# Shaping a minibinder for ribosomal protein uL23

The target, large ribosomal subunit protein uL23 from Methanosarcinales (possibly a single domain of it): MMSVEYPFITEKAMLHMEDSKLQVIVDSRANKQQIKRDVEELYGFKVTSVRTMTTMKGQKKAIITFEKSEAAHEIATRLGLA

The starting minibinder, 87 residues long: PSEAQMRRKLRIFKRELPGNVRIKLRSFGAPERVVERYARRARRVARESRNMREYERALKRLNRASNRYLRRWAREHGLDTSTLAPD

Predicted starting complex, target first:
Amino acid sequence: MMSVEYPFITEKAMLHMEDSKLQVIVDSRANKQQIKRDVEELYGFKVTSVRTMTTMKGQKKAIITFEKSEAAHEIATRLGLA
Amino acid sequence: PSEAQMRRKLRIFKRELPGNVRIKLRSFGAPERVVERYARRARRVARESRNMREYERALKRLNRASNRYLRRWAREHGLDTSTLAPD
């Protein structure tokens, strides 16, 4: 089962793409290892860290840091965000 | 990746595309009629793409068109375009 539900994109999240980070909404039951694996499978870039938190709406959000500095921008382009 | 996994990946990308295009254009303050024009094109890309290759090709054309608009809009309004993919 895929833990990643959709990209979490705000104006602030766009700024984090310069730091090779992408924000995604994930299944509330997903752990960091599952999120890392699923993000790597879905977007095709190696992940170096995953941080998780709860949004104001009660959704689980993950901040994904990629090994390659261009990864977040390339993913955003494939998603129609850049 | 299995054929089923690739279909799920495509489905996720297609589902999110119109909303993502709206976010991009709105982040530059584009008029809502233009935002919705490109969102409608994004829905067409999602509806008509049968596989990842077709999706990526159609998306490239959509991005090129919307980013051309946004660069013109940004010049007229003194906005930075460093967040947009290069041509």
């Amino acid at each position: 089962m895929m833990s990643v539900e959709y990209p979490f994109i705000t104006e602030k999240a766009m700024l984090h793409m310069e730091d090779s980070k992408l924000q995604v909404i994930v299944d509330s039951r997903a752990n960091k290892q599952q999120i890392k694996r699923d993000v790597e499978e879905l977007y095709g870039f190696k992940v170096t860290s995953v941080r998780t938190m709860t949004t104001m709406k009660g959704q689980k959000k993950a901040i994904i840091t990629f090994e390659k500095s261009e990864a977040a921008h390339e993913i955003a382009t494939r998603l129609g965000l850049a | 990746p299995s054929e089923a996994q690739m279909r799920r990946k495509l489905r996720i990308f297609k589902r999110e595309l119109p909303g993502n295009v709206r976010i991009k254009l709105r982040s530059f303050g584009a008029p809502e009629r233009v935002v919705e024009r490109y969102a409608r094109r994004a829905r067409r890309v999602a509806r008509e793409s049968r596989n990842m290759r077709e999706y990526e090709r159609a998306l490239k054309r959509l991005n090129r068109a919307s980013n051309r608009y946004l660069r013109r809009w940004a010049r007229e309004h003194g906005l930075d375009t460093s967040t947009l993919a290069p041509d």

The site spanned a target strand (E5 to P7), a helical patch (E41 to Y43) and the target's last helix and tail (H73 to A82), with target I9, M14, M17 and E18 nearby. The binder's first helix ran across it, resting I12 on target L42, F13 on target Y43 and L79, and K24 on target L81 and A82. Its third helix met target T77 and R78.

All structures and binding outcomes here were computed, and none has experimental support. Each mutant was compared with the parent sequence, the best design at that point, and all replacements were in the binder.

## 1. Positions 5 and 63

After the replacement of Q to N at position 5 and N to R at position 63, the predicted interaction was essentially undisturbed. The shorter amide at position 5 still hydrogen-bonded to target E41. Binder R63 leaned against target T77, whose backbone had accepted a hydrogen bond from the asparagine. Both positions kept their partners, and the parent sequence stayed.

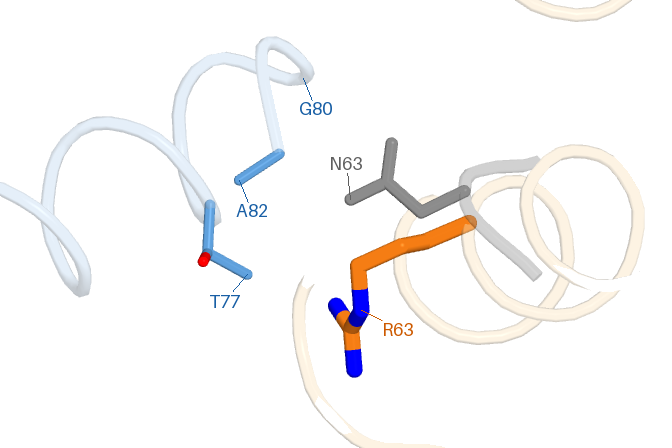
N to R at position 63, with the old side chain gray, the new one orange and target T77, G80 and A82 blue. Only one of the repeated predictions is pictured each time, with dashes for its possible hydrogen bonds; the discussion ignores those that don't recur across predictions.

## 2. Positions 15 and 24

Predicted binding, given R to A at position 15 and K to L at position 24, dropped sharply. In the parent sequence, R15 had hydrogen-bonded to the backbone of target E5, and K24 had lain against target L81 and A82. An alanine side chain cannot supply that bond, but the mutant could not be placed reliably, so either replacement may have been responsible. Neither was kept.

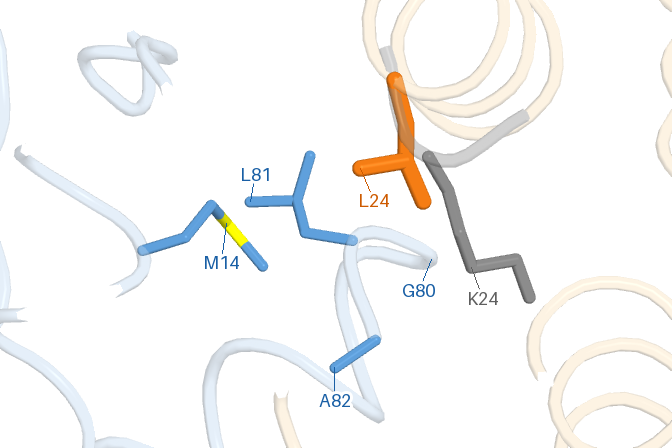
K to L at position 24, beside target M14, G80, L81 and A82.

## 3. Positions 17 and 85

With L to W at position 17 and A to F at position 85 applied, binding was predicted to be greatly reduced. Binder L17 had only grazed target L79 and G80, as binder A85 had target T77 and A82. Large rings may have lacked room, although no dependable binding geometry emerged to show this. The mutant was discarded.

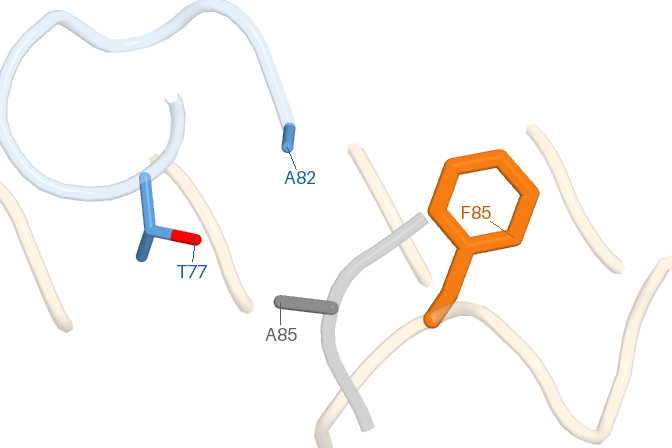
A to F at position 85, overlaid on the parent sequence's pose near target T77 and A82.

## 4. Positions 16 and 23

Following E to L at position 16 and I to Q at position 23, the modelled interaction was about the same. Leucine rested on target Y6 and P7 as glutamate had, suggesting that this contact needed no charge. Binder Q23 stayed against target I9 and hydrogen-bonded to its backbone but lost target L81, perhaps an even trade. The parent sequence was retained.

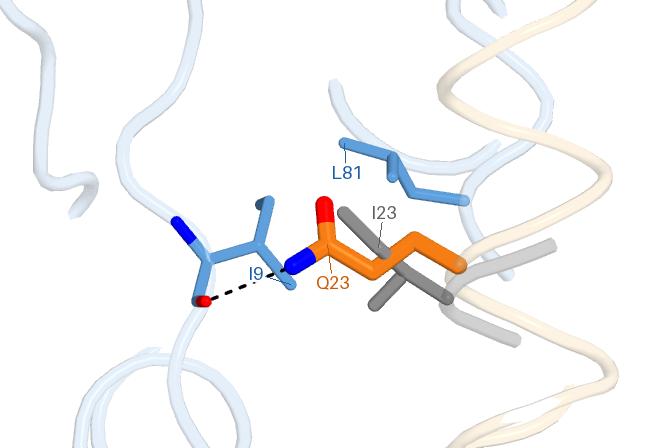
I to Q at position 23, with target I9 and L81.

## 5. Positions 63 and 83

Computed binding, given N to G at position 63 and T to Y at position 83, stayed level. In the binder's terminal loop, T83 had hardly reached the target. Tyrosine spread over target M14, M17, H73, L81 and A82, with hydrogen bonds to the L81 backbone and from its own backbone to H73. Glycine, however, gave up the bond to target T77. A gain and a loss may have cancelled, and neither replacement went forward.

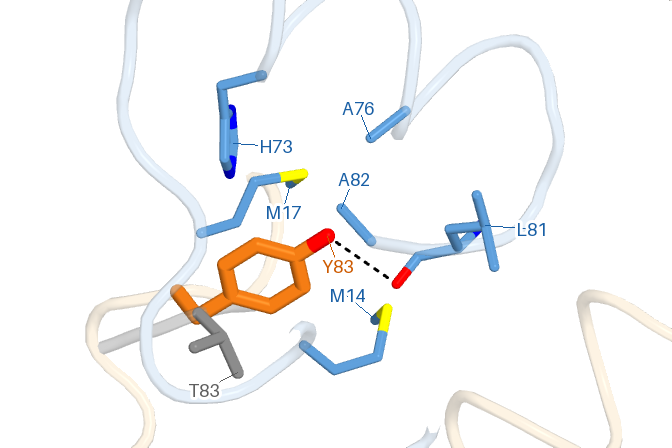
T to Y at position 83, among target M14, M17, H73, L81 and A82.

## 6. Positions 24 and 83

With K to F at position 24 and T to F at position 83 applied, expected binding was much weaker. No trustworthy complex was obtained, so the new contacts were unknown. As in mutant 2, the lysine lying on target L81 and A82 had gone, which cast suspicion on its loss without isolating it. The parent sequence stood.

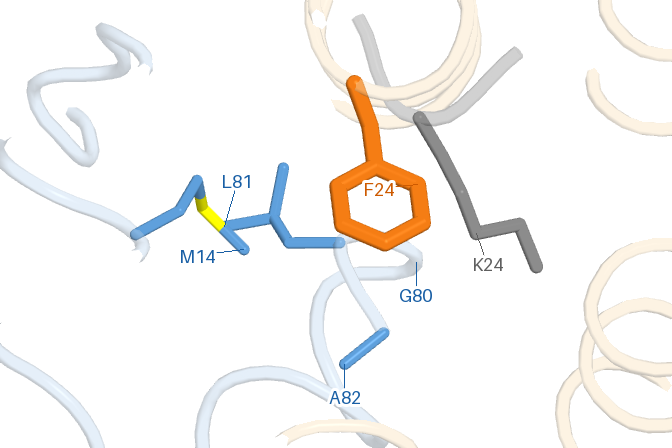
K to F at position 24, near target M14, G80, L81 and A82.

## 7. Positions 16 and 83

Due to E to D at position 16 and T to F at position 83, the predicted interaction was reinforced. Unlike threonine, binder F83 settled onto target M14, M17, H73 and A82, and its backbone hydrogen-bonded to H73. Flexible, nonpolar methionines generally accommodate aromatic rings well. The shorter binder D16 largely withdrew from target Y6 and P7, so the ring offered the clearer explanation, though aspartate may also have contributed. This mutant became the parent sequence.

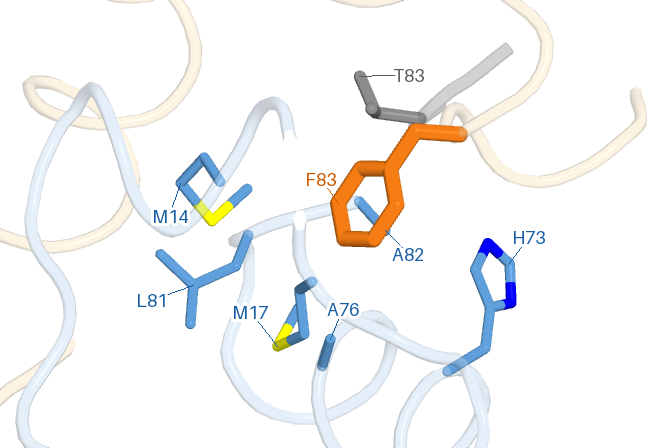
T to F at position 83, with target M14, M17, H73, A76 and A82.

## 8. Positions 26 and 83

Modelled binding, given R to Y at position 26 and F to L at position 83, dropped. Leucine preserved the contact with target M14 and the backbone bond to target H73, but no longer covered the rest of that patch. Binder Y26 also lost arginine's contact with target E11. Either loss could have mattered, and both replacements were rejected.

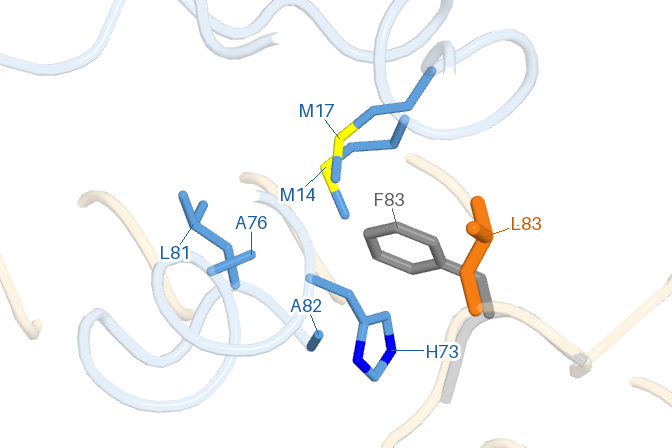
F to L at position 83, facing target M14, M17, H73 and A82.

## 9. Positions 8 and 24

With R to E at position 8 and K to G at position 24 applied, predicted binding was severely reduced. The mutant had no reliable placement and was set aside. Binder R8 had touched target M2, and reversing its charge may have been unfavorable near target E41. Glycine removed the side chain that met the target's tail and may also have loosened the helix.

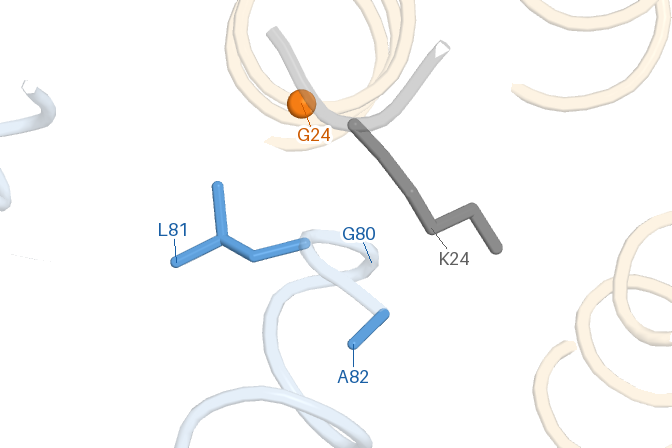
K to G at position 24, alongside target G80, L81 and A82.

## 10. Positions 63 and 85

Due to N to L at position 63 and A to N at position 85, the computed interaction was strengthened. Binder L63 exchanged a hydrogen bond to the target T77 backbone for packing against target G80 and A82. Where alanine had made little contact, binder N85 hydrogen-bonded to target H73, T77 and the A82 backbone. Nonpolar cover and polar bonds plausibly secured the target's tail together.

Elsewhere, target R78 gained a contact with binder F13 and a salt bridge with binder E56, while binder I23 lost target L81 and binder K24 lost target A82. Both replacements were carried forward.

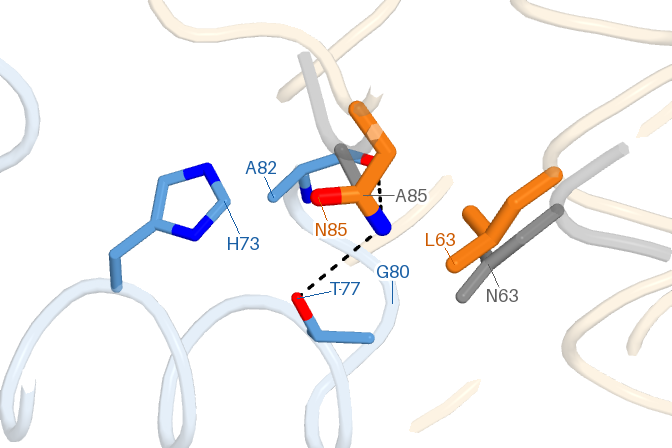
A to N at position 85 and N to L at position 63, with target H73, T77, G80 and A82.

## 11. Positions 6 and 23

Predicted binding, given M to E at position 6 and I to A at position 23, rose. Position 6 had no lasting target contact before or after, and alanine touched target I9 as isoleucine had. Binder N20 now reached I9 too, perhaps because a smaller neighbor let the helix settle. Yet binder S27 lost target E11, and binder D80 approached the similarly charged target E18, so the contacts did not fully explain the gain. This mutant became the parent sequence.

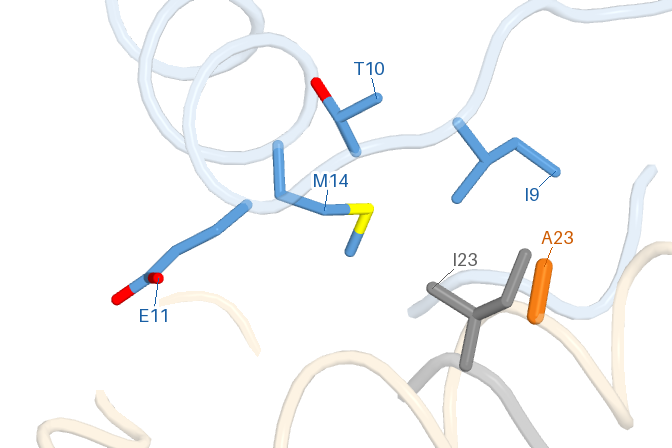
I to A at position 23, near target I9, T10, E11 and M14.

## 12. Positions 12 and 56

With I to E at position 12 and E to L at position 56 applied, expected binding was greatly diminished. Binder I12 had rested on target L42, a nonpolar partner poorly suited to a carboxylate. Binder E56 by now only brushed target R78, though leucine would have removed any remaining charge attraction. Without a credible complex, both explanations remained inferences. Neither replacement was kept.

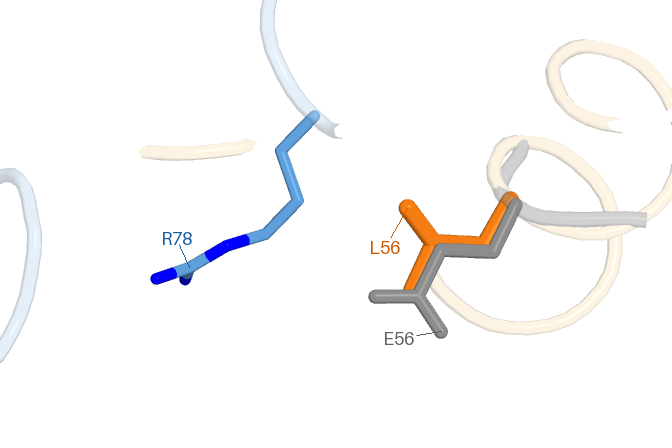
E to L at position 56, overlaid on the parent sequence's pose beside target R78.

## 13. Positions 83 and 85

Due to F to A at position 83 and N to A at position 85, the modelled interaction was undermined. Methyl groups reproduced neither the ring's packing across target M14, M17, H73, A76 and A82 nor the amide's hydrogen bonds. A regained bond between binder Q5 and target E41 apparently did not compensate, and the parent sequence stayed.

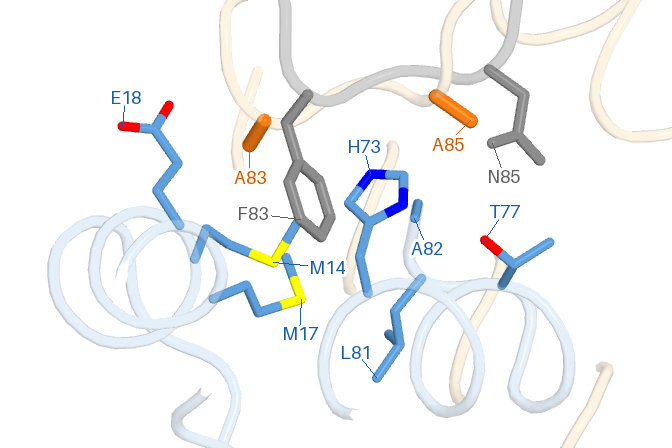
F to A at position 83 and N to A at position 85, with target M14, M17, H73, T77 and A82.

## 14. Positions 13 and 83

Computed binding, given F to L at position 13 and F to I at position 83, fell. Binder L13 kept target R78 but lost Y43 and L79, while binder I83 held only target M14 and M17. The salt bridge that binder R8 had by then formed with target E41 also disappeared. Branched side chains seemed unable to span what the rings had covered, and the mutant was dropped.

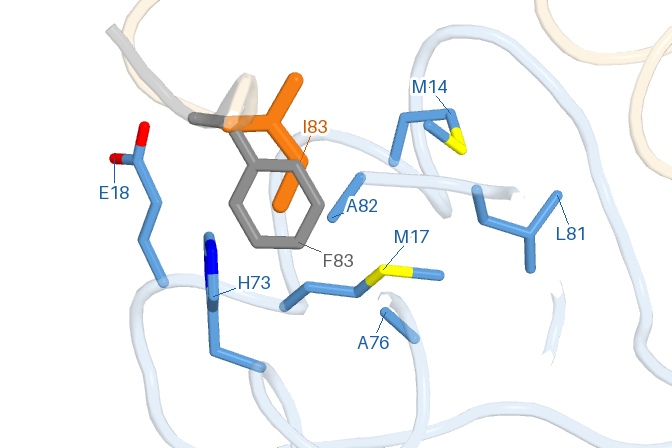
F to I at position 83, among target M14, M17, H73, A76 and A82.

## 15. Positions 16 and 83

With D to H at position 16 and F to A at position 83 applied, predicted binding was strongly reduced. Binder A83 packed against only target M14, although its backbone bonded to target E18. Binder H16 lost aspartate's contact with target P7, and neighboring R15 lost its bond to target E5. The fall exceeded that of mutant 13, which also carried A83, suggesting an added cost from histidine. The parent sequence was retained.

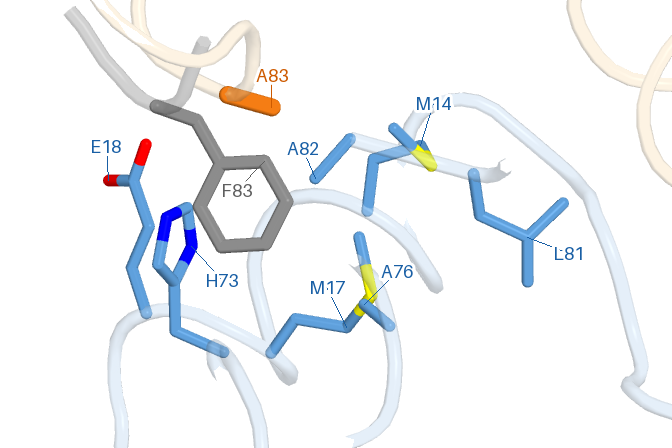
F to A at position 83, beside target M14, M17, E18 and H73.

## 16. Positions 5 and 16

Due to Q to T at position 5 and D to E at position 16, the predicted interaction was weakened. Position 5 scarcely met target E41 in either form. The longer acid at position 16 shifted from target P7 to Y6, and binder N20 lost target I9. This hinted that aspartate fitted better, although threonine's effect was not separated. Neither replacement was adopted.

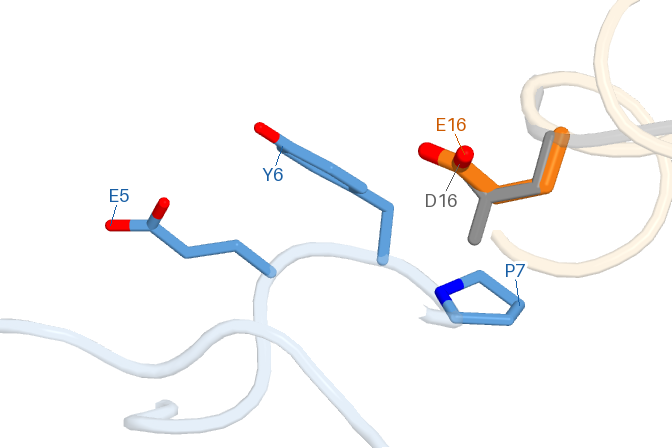
D to E at position 16, with target E5, Y6 and P7.

## The resulting design and what the target favors

The best design overall was mutant 11: PSEAQERRKLRIFKRDLPGNVRAKLRSFGAPERVVERYARRARRVARESRNMREYERALKRLLRASNRYLRRWAREHGLDTSFLNPD

It carried M to E at position 6, E to D at 16, I to A at 23, N to L at 63, T to F at 83 and A to N at 85. Its interface was modelled with confidence, and its predicted binding was far better than at the start.

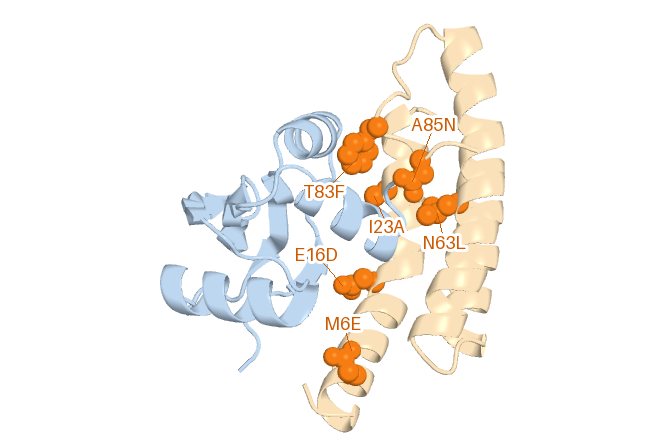
The whole final complex, with the target pale blue, the binder pale orange and side chains that differ from the start as orange spheres.

The predictions favored a binder that held the target's last helix and tail from several sides. In the binder's loop, this meant phenylalanine at 83, over target M14, M17 and H73, and a hydrogen-bonding asparagine at 85. In the third helix, it meant a nonpolar leucine at 63, with Y55 and N67, neither of them varied, bonding to the target backbone.

Along the binder's first helix, the favored pattern was a positive R8 facing target E41, a nonpolar I12 on target L42 and an aromatic F13 against target Y43, R78 and L79. Binder R15 and N20 supplied hydrogen bonds to the target backbone, positions 16 and 23 carried short side chains, and K24 lay on target L81.

The predictions disfavored every mutant that replaced binder K24 or traded F83 for a smaller aliphatic residue. They also disfavored those carrying acids at 8 or 12, bulky rings at 17 and 85, or histidine at 16. Because replacements always came in pairs, each single-position preference remained an inference, best supported where it recurred, at positions 24 and 83.